# Substitutions in a nanobody directed at an Anaerococcus DUF2922 protein

The target was a DUF2922 domain-containing protein from *Anaerococcus*, possibly represented here by a single domain.

Target sequence: MNTKILKLSFKDSKGKGKMVSINHPKADLNDQIVKSQMQAMVDSKVLQTKDEKVTGLNKAYMENISRDDFNLG

Starting nanobody (VHH) sequence: QVQLQESGGGLVQPGGSLRLSCAASGFTSSGYFMSWVRQAPGEGREWVSSINQILYAEFYAKSVKGRFTIARDNVKNTLYLLMDSLKSDDTAVYYCAKGPGMKLPYFDSWGQGTQVTVSS

Structure prediction before any mutation:
Amino acid sequence: MNTKILKLSFKDSKGKGKMVSINHPKADLNDQIVKSQMQAMVDSKVLQTKDEKVTGLNKAYMENISRDDFNLG
Amino acid sequence: QVQLQESGGGLVQPGGSLRLSCAASGFTSSGYFMSWVRQAPGEGREWVSSINQILYAEFYAKSVKGRFTIARDNVKNTLYLLMDSLKSDDTAVYYCAKGPGMKLPYFDSWGQGTQVTVSS
């Protein structure tokens, strides 16, 4: 069983991170699309860590999780 | 032309639940975010929740996080707000909005609103 989770990492002015996770991401994403939408999220100024507004992008990646079960009988 | 129409408001007791719907017609790709915004009597408009339609990222105001869920049905072209554990402070007219961002300068289309009243 394979599960894909899109992870978007942002940073505040002090370098602290904010992660946004998306279950069931679209299949046809590319770098330019992901970057442009992350920037739109930053520009909307609704994201924050504990005390600081998010100011920049850190990274984005697709997490692929596979699970192989053992048969316990 | 984009038109947004909210429904599903009503009177509910504290602790209750409601599902708001926003039917969109004439939808275009220019609006990257769909949002719920509310306005209580005598107050300014307060952002509640948004969904990014490209990445499907969901965002919530601190006051509703954990109680409200935003969702979209792409087949019906309908945005939902599922509201649980409602409080009297949630009483407001709820608006559906769209635009390139999640705050007032970025909303380019609005619905007419649906009233939610939380009262014992």
């Amino acid at each position: 069983m394979n599960t894909k989770i899109l992870k978007l990492s942002f940073k505040d002015s002090k370098g602290k991170g904010k992660m946004v996770s998306i279950n069931h991401p679209k299949a046809d994403l590319n770098d330019q699309i992901v970057k442009s939408q992350m920037q739109a999220m930053v520009d909307s100024k609704v994201l924050q860590t504990k005390d600081e507004k998010v100011t920049g992008l850190n990274k984005a990646y697709m997490e692929n999780i596979s699970r192989d079960d053992f048969n316990l009988g | 032309q984009v038109q947004l129409q909210e429904s599903g408001g009503g009177l509910v007791q504290p602790g209750g639940s409601l599902r708001l719907s926003c039917a969109a017609s004439g939808f275009t790709s220019s609006g990257y975010f769909m949002s719920w915004v509310r306005q209580a009597p005598g107050e300014g408009r307060e952002w509640v929740s948004s969904i990014n339609q490209i990445l499907y990222a969901e965002f919530y105001a601190k006051s509703v996080k954990g109680r409200f869920t935003i969702a979209r049905d792409n087949v019906k072209n309908t945005l939902y707000l599922l509201m649980d554990s409602l409080k009297s402070d949630d009483t407001a007219v709820y608006y559906c909005a769209k635009g390139p961002g999640m705050k007032l300068p970025y909303f380019d289309s609005w619905g007419q609103g649906t009233q939610v009243t939380v009262s014992s």

The site centred on a helical surface of the target bearing V34, Q37, A40, M41 and S44, bordered by strand residues V20 and I22 and loop residues K26, L29, V46 and L47. Numbering is sequential along each chain and follows no antibody scheme. All structures and binding outcomes were computed rather than measured.

Each mutant was made from, and compared with, the current lead, which was initially the starting nanobody.

## 1. M102F

After the CDR3 substitution M102F, the binder showed a predicted loss in affinity relative to the current lead. M102 had rested against target S44 and V46, with a backbone hydrogen bond to S44, whereas the mutant could not be placed reliably. A rigid ring may have fitted less well than flexible methionine, which was retained.

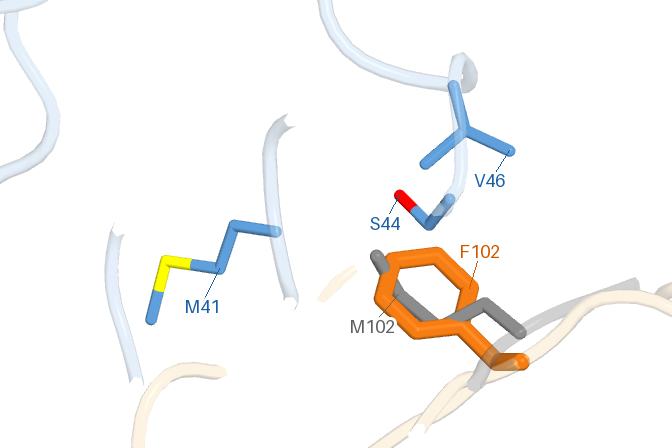
M102F beside target M41, S44 and V46, with the old side chain in gray, the new one in orange and target residues in blue. In every panel, a dashed line is a polar contact in that particular model; the discussion ignores those that don't recur across predictions.

## 2. K103Y

K103Y, also in CDR3, yielded a binder predicted to grip the target far less firmly than the current lead. The lysine had hydrogen-bonded to the backbone of target K45 and lain against target V46, though near the like charge of target K53. Tyrosine removed that charge but gave no dependable pose, perhaps because its ring was too bulky here.

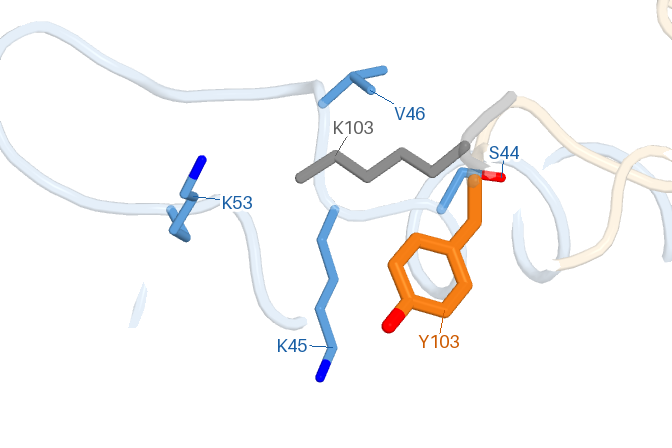
K103Y, superimposed on the earlier design's pose, with target S44, K45, V46 and K53.

## 3. F33G and A57V

When F33G and A57V were introduced into the current lead, predicted binding declined sharply. F33 in CDR1 had covered target A40 and M41, and A57 in CDR2 had met target I22. No convincing complex emerged. Loss of the aromatic cover, crowding by the branched valine, or both could have been responsible.

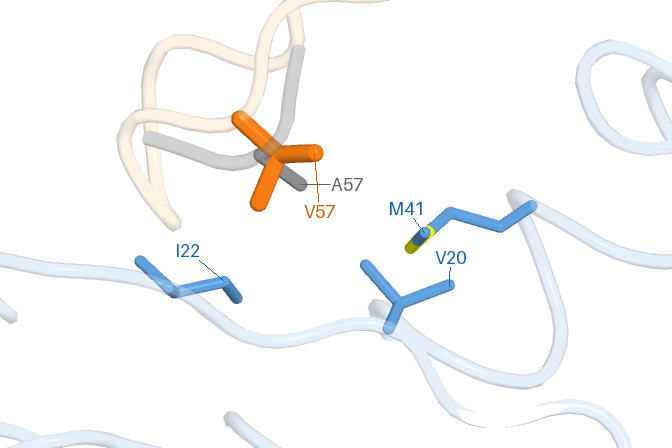
A57V with target V20, I22 and M41.

## 4. Y56G

In comparison to the current lead, the binder carrying Y56G showed a predicted gain in affinity. The CDR2 tyrosine had leaned on target K26, while glycine only grazed target I22. These contacts did not explain the gain, although glycine's backbone freedom may have let the loop settle more favorably. This mutant became the current lead.

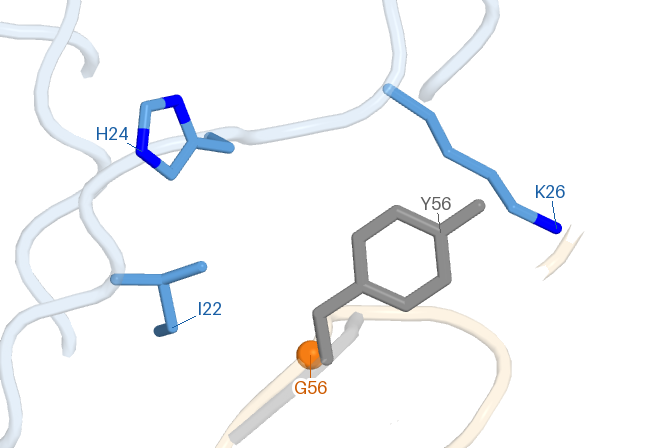
Y56G with target I22, H24 and K26.

## 5. Y32T

After Y32T, the binder showed approximate parity in computed affinity with the current lead. Both tyrosine and threonine at this CDR1 position lay against target Q37, suggesting that the contact did not require an aromatic ring. The substitution was not carried forward.

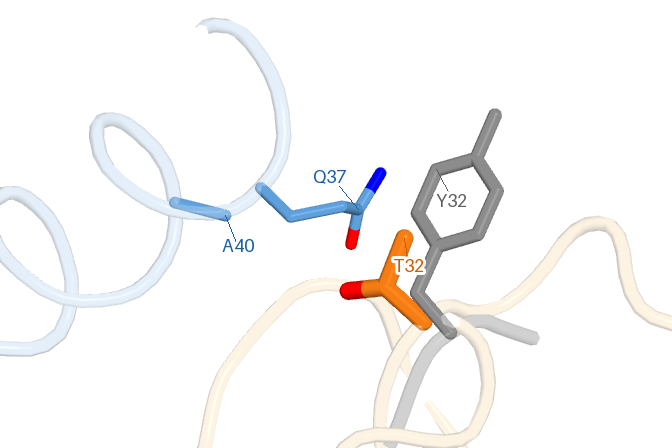
Y32T with target Q37 and A40.

## 6. I54T and L55V

Together, I54T and L55V yielded a binder expected to hold the target much less firmly than the current lead. In the lead's CDR2, I54 touched target Q37, and L55 reached target L6, L29, V34 and Q37. The mutant's placement was uncertain. Both substitutions removed nonpolar surface, plausibly leaving this largely hydrophobic patch underfilled, but their effects were not separated.

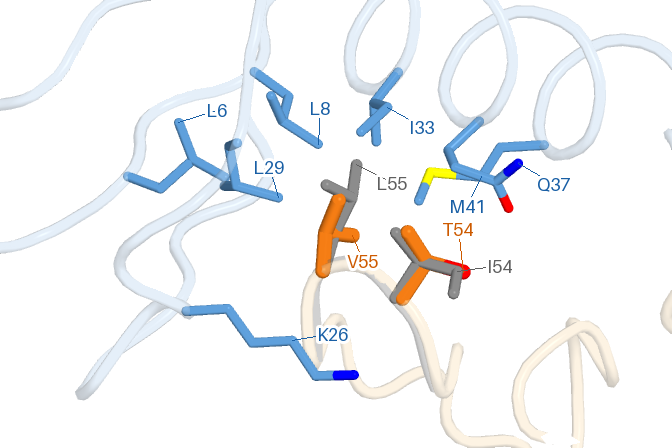
I54T and L55V with target L6, L8, K26, L29, I33, Q37 and M41.

## 7. N52T and K103N

When N52T and K103N entered the current lead, modelled binding fell steeply. N52 in CDR2 had hydrogen-bonded to target Q37 and contacted target M41, while the binder's K103 lay along target S44 and K45 in this lead. No reliable pose was obtained. Threonine may have lacked the reach for the hydrogen bond, although the change at 103 could also have contributed.

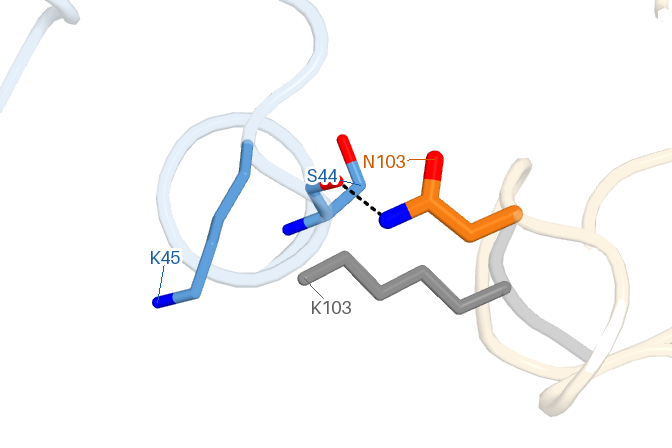
K103N with target S44 and K45.

## 8. F59L and G101E

Compared with the current lead, the binder carrying F59L and G101E showed a large loss of predicted affinity. F59 in CDR2 had bridged target M41 and L47, and G101 in CDR3 had just brushed target S44. The mutant could not be positioned with confidence. Leucine may have packed differently, or glutamate may have brought unwelcome bulk and charge close to the helix.

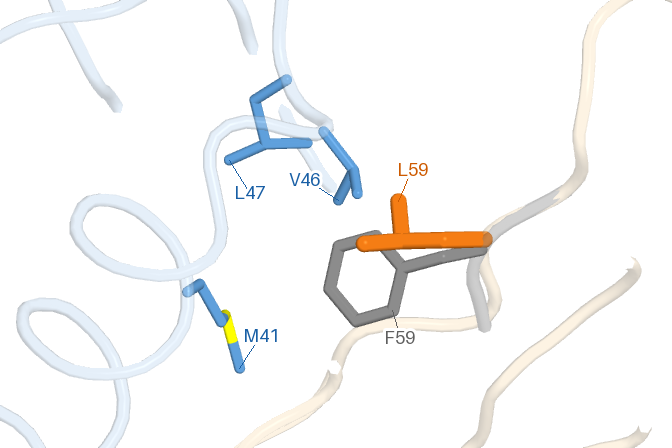
F59L, superimposed on the earlier design's pose, with target M41, V46 and L47.

## 9. L55Y and F59V

After L55Y and F59V, computed affinity dropped far below that of the current lead. The binder's L55 had nestled among target L6, L29, V34 and Q37, and its F59 against target M41 and L47. The mutant had no well-defined binding mode. Enlarging one side chain while shortening the other could have disturbed either hydrophobic patch.

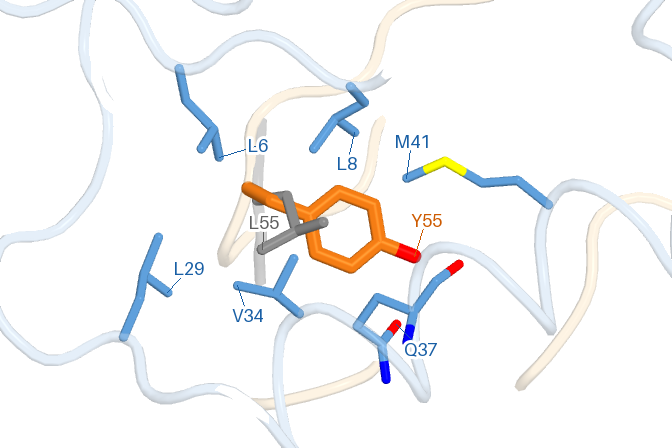
L55Y, superimposed on the earlier design's pose, with target L6, L8, L29, V34, Q37 and M41.

## 10. Q53I and K103G

Q53I with K103G yielded a binder predicted to grip the target more firmly than the current lead. Q53 in CDR2 had scarcely reached target K26, whereas I53 formed a backbone hydrogen bond to it. At binder position 103, glycine gave up the packing against target S44 and K45 and only skimmed target V46, while the neighboring binder residue M102 gained contact with target M41.

Because an isoleucine side chain cannot hydrogen-bond and glycine offers almost no packing surface, the gain may have come from better seating of the loops. Neither substitution could be credited alone, and both passed into the new lead.

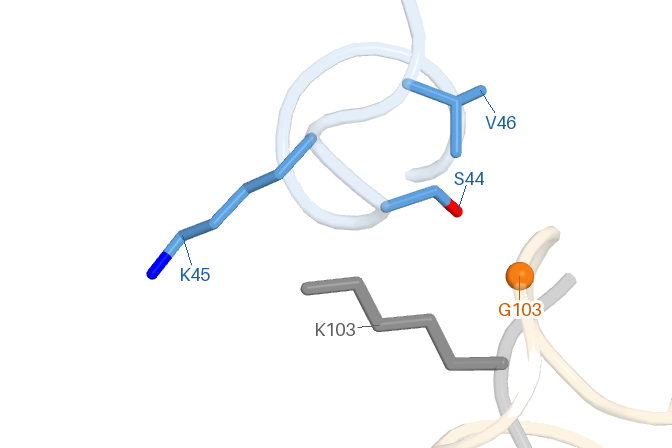
K103G with target S44, K45 and V46.

## 11. Y32P and F59M

When Y32P and F59M were introduced into the current lead, predicted binding improved. Proline kept only a trace of the tyrosine's contact with target Q37. Methionine preserved the phenylalanine's packing against target M41 and L47 but no longer reached target V20. Elsewhere, binder Y106 came to rest on target D43, and binder L55 lost contact with target L6.

These distant changes suggested a small shift of the interface, to which a stiffer CDR1 or a more adaptable side chain at 59 might have contributed. Both substitutions were carried forward in the new lead.

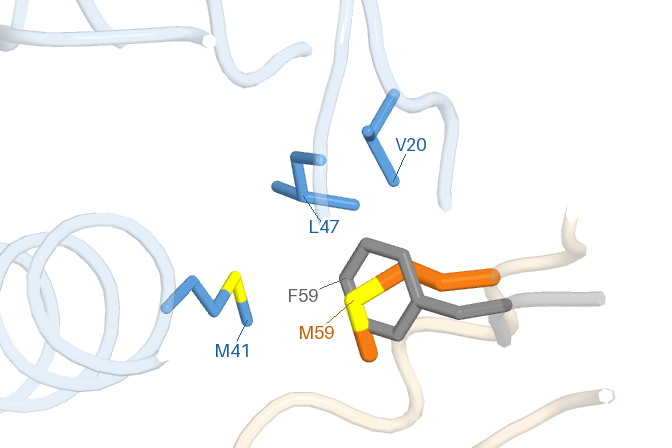
F59M with target V20, M41 and L47.

## 12. E58F and M102W

Relative to the current lead, the binder carrying E58F and M102W showed a severe loss of modelled affinity. E58 in CDR2 had made only glancing contact with target V20. The binder's M102, however, had fitted among target M41, S44, V46 and L47, keeping its backbone hydrogen bond to S44. No trustworthy pose remained. Poor accommodation of tryptophan would agree with the M102F result, though E58F could not be excluded as a cause.

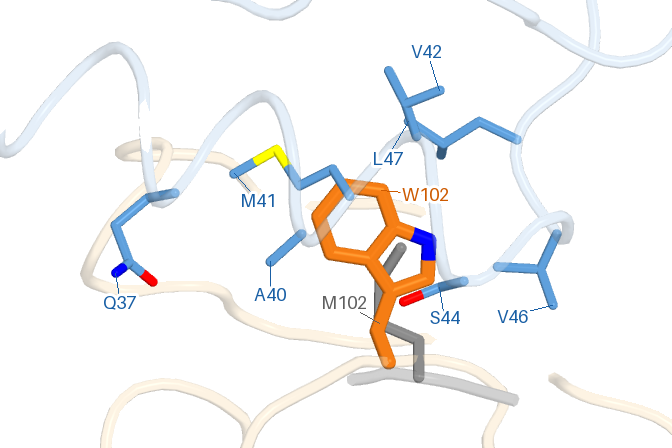
M102W, superimposed on the earlier design's pose, with target Q37, A40, M41, V42, S44, V46 and L47.

## 13. L55Y

After L55Y alone, the binder showed a large predicted loss in affinity against the current lead. Leucine had sat against target L29, V34 and Q37, and the tyrosine mutant could not be placed securely. Previously paired with F59V, this substitution was now damaging by itself, probably because the patch suited an aliphatic side chain better than a long ring with a polar tip.

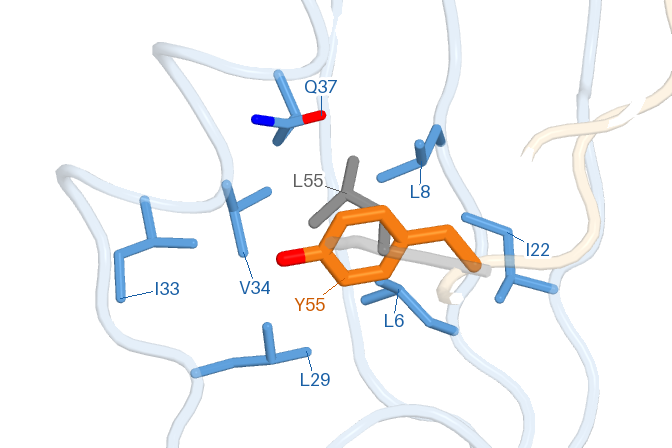
L55Y with target L6, L8, I22, L29, I33, V34 and Q37.

## 14. N52H

N52H yielded a binder expected to grip far less firmly than the current lead. Asparagine had combined a hydrogen bond to target Q37 with packing against target M41, while histidine left the binding mode unresolved. Histidine can also hydrogen-bond, so the size and geometry of the amide seemed to matter, consistent with the earlier mutant containing N52T.

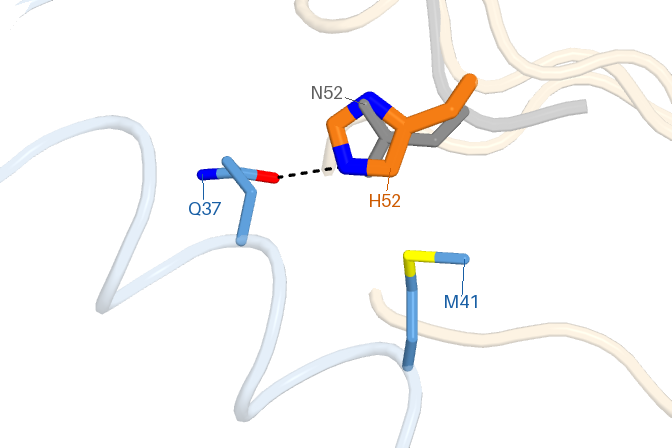
N52H with target Q37 and M41.

## 15. F33Y

When F33Y was introduced into the current lead, computed binding declined greatly. Phenylalanine had lain over target A40 and M41, and the addition of a hydroxyl was enough to prevent a credible pose. That group may have clashed with the helix or been buried without a hydrogen-bonding partner.

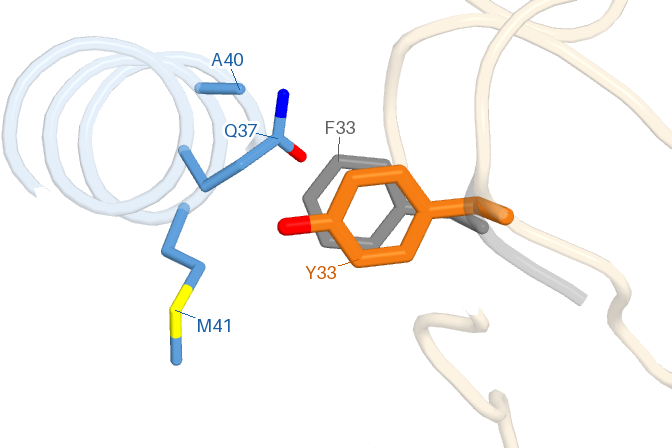
F33Y with target Q37, A40 and M41.

## 16. I53E and A57L

In comparison to the current lead, the binder carrying I53E and A57L showed a large loss of predicted affinity. At binder position 53, the backbone hydrogen bond to target K26 gave way to a marginal contact, despite glutamate's complementary charge. Leucine at 57 kept alanine's contact with target I22 and extended to target M41.

Meanwhile, binder N52 and M59 both lost their packing against target M41, and binder L55 exchanged target V34 for target I22. The larger leucine may have displaced its neighbors, although its effect was not isolated from that of I53E. The lead was unchanged.

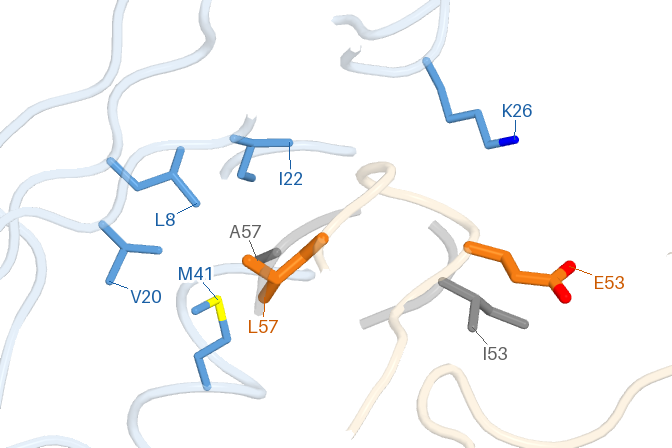
A57L and I53E with target L8, V20, I22, K26 and M41.

## The final design and the preferences of the site

The best design overall was mutant 11, which carried Y32P, Q53I, Y56G, F59M and K103G. Its predicted binding was far better than that of the starting nanobody, and its interface was modelled with moderate confidence.

Final sequence: QVQLQESGGGLVQPGGSLRLSCAASGFTSSGPFMSWVRQAPGEGREWVSSINIILGAEMYAKSVKGRFTIARDNVKNTLYLLMDSLKSDDTAVYYCAKGPGMGLPYFDSWGQGTQVTVSS

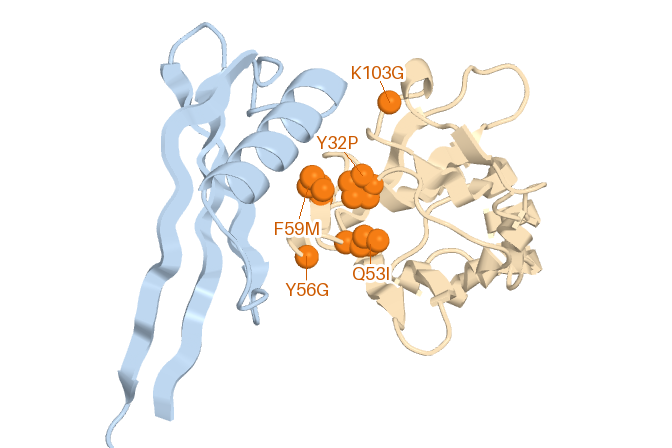
The whole final complex, with the target in pale blue, the binder in pale orange and side chains that differ from the start as orange spheres.

The predictions favored a binder that surrounded target M41 and its neighbors with closely fitting, mostly nonpolar side chains. In the binder, this meant phenylalanine at 33 over target A40 and M41, leucine at 55 against target L29, V34 and Q37, and flexible methionine at 102 among target M41, S44, V46 and L47. Evidence from paired substitutions also supported isoleucine at 53 and 54, a small alanine at 57 and methionine at 59. Framework W47 contacted target V46 but was never varied.

The favored polar contacts were a compact asparagine at binder position 52 bonding to target Q37, together with backbone-mediated hydrogen bonds linking binder I53, M102 and Y106 to target K26, S44 and D43, respectively. Large side chains appeared dispensable at binder positions 32, 56 and 103, where the best design had proline at the first and glycine at the others.

The predictions argued against aromatic replacements at binder positions 52, 55, 102 and 103, and against an added hydroxyl at 33. Less directly, they disfavored trimming 33, 54 or 55, placing leucine or valine at 59, and enlarging 57 or 101. Overall, they favored a precise fit at the center of the site and little bulk around it.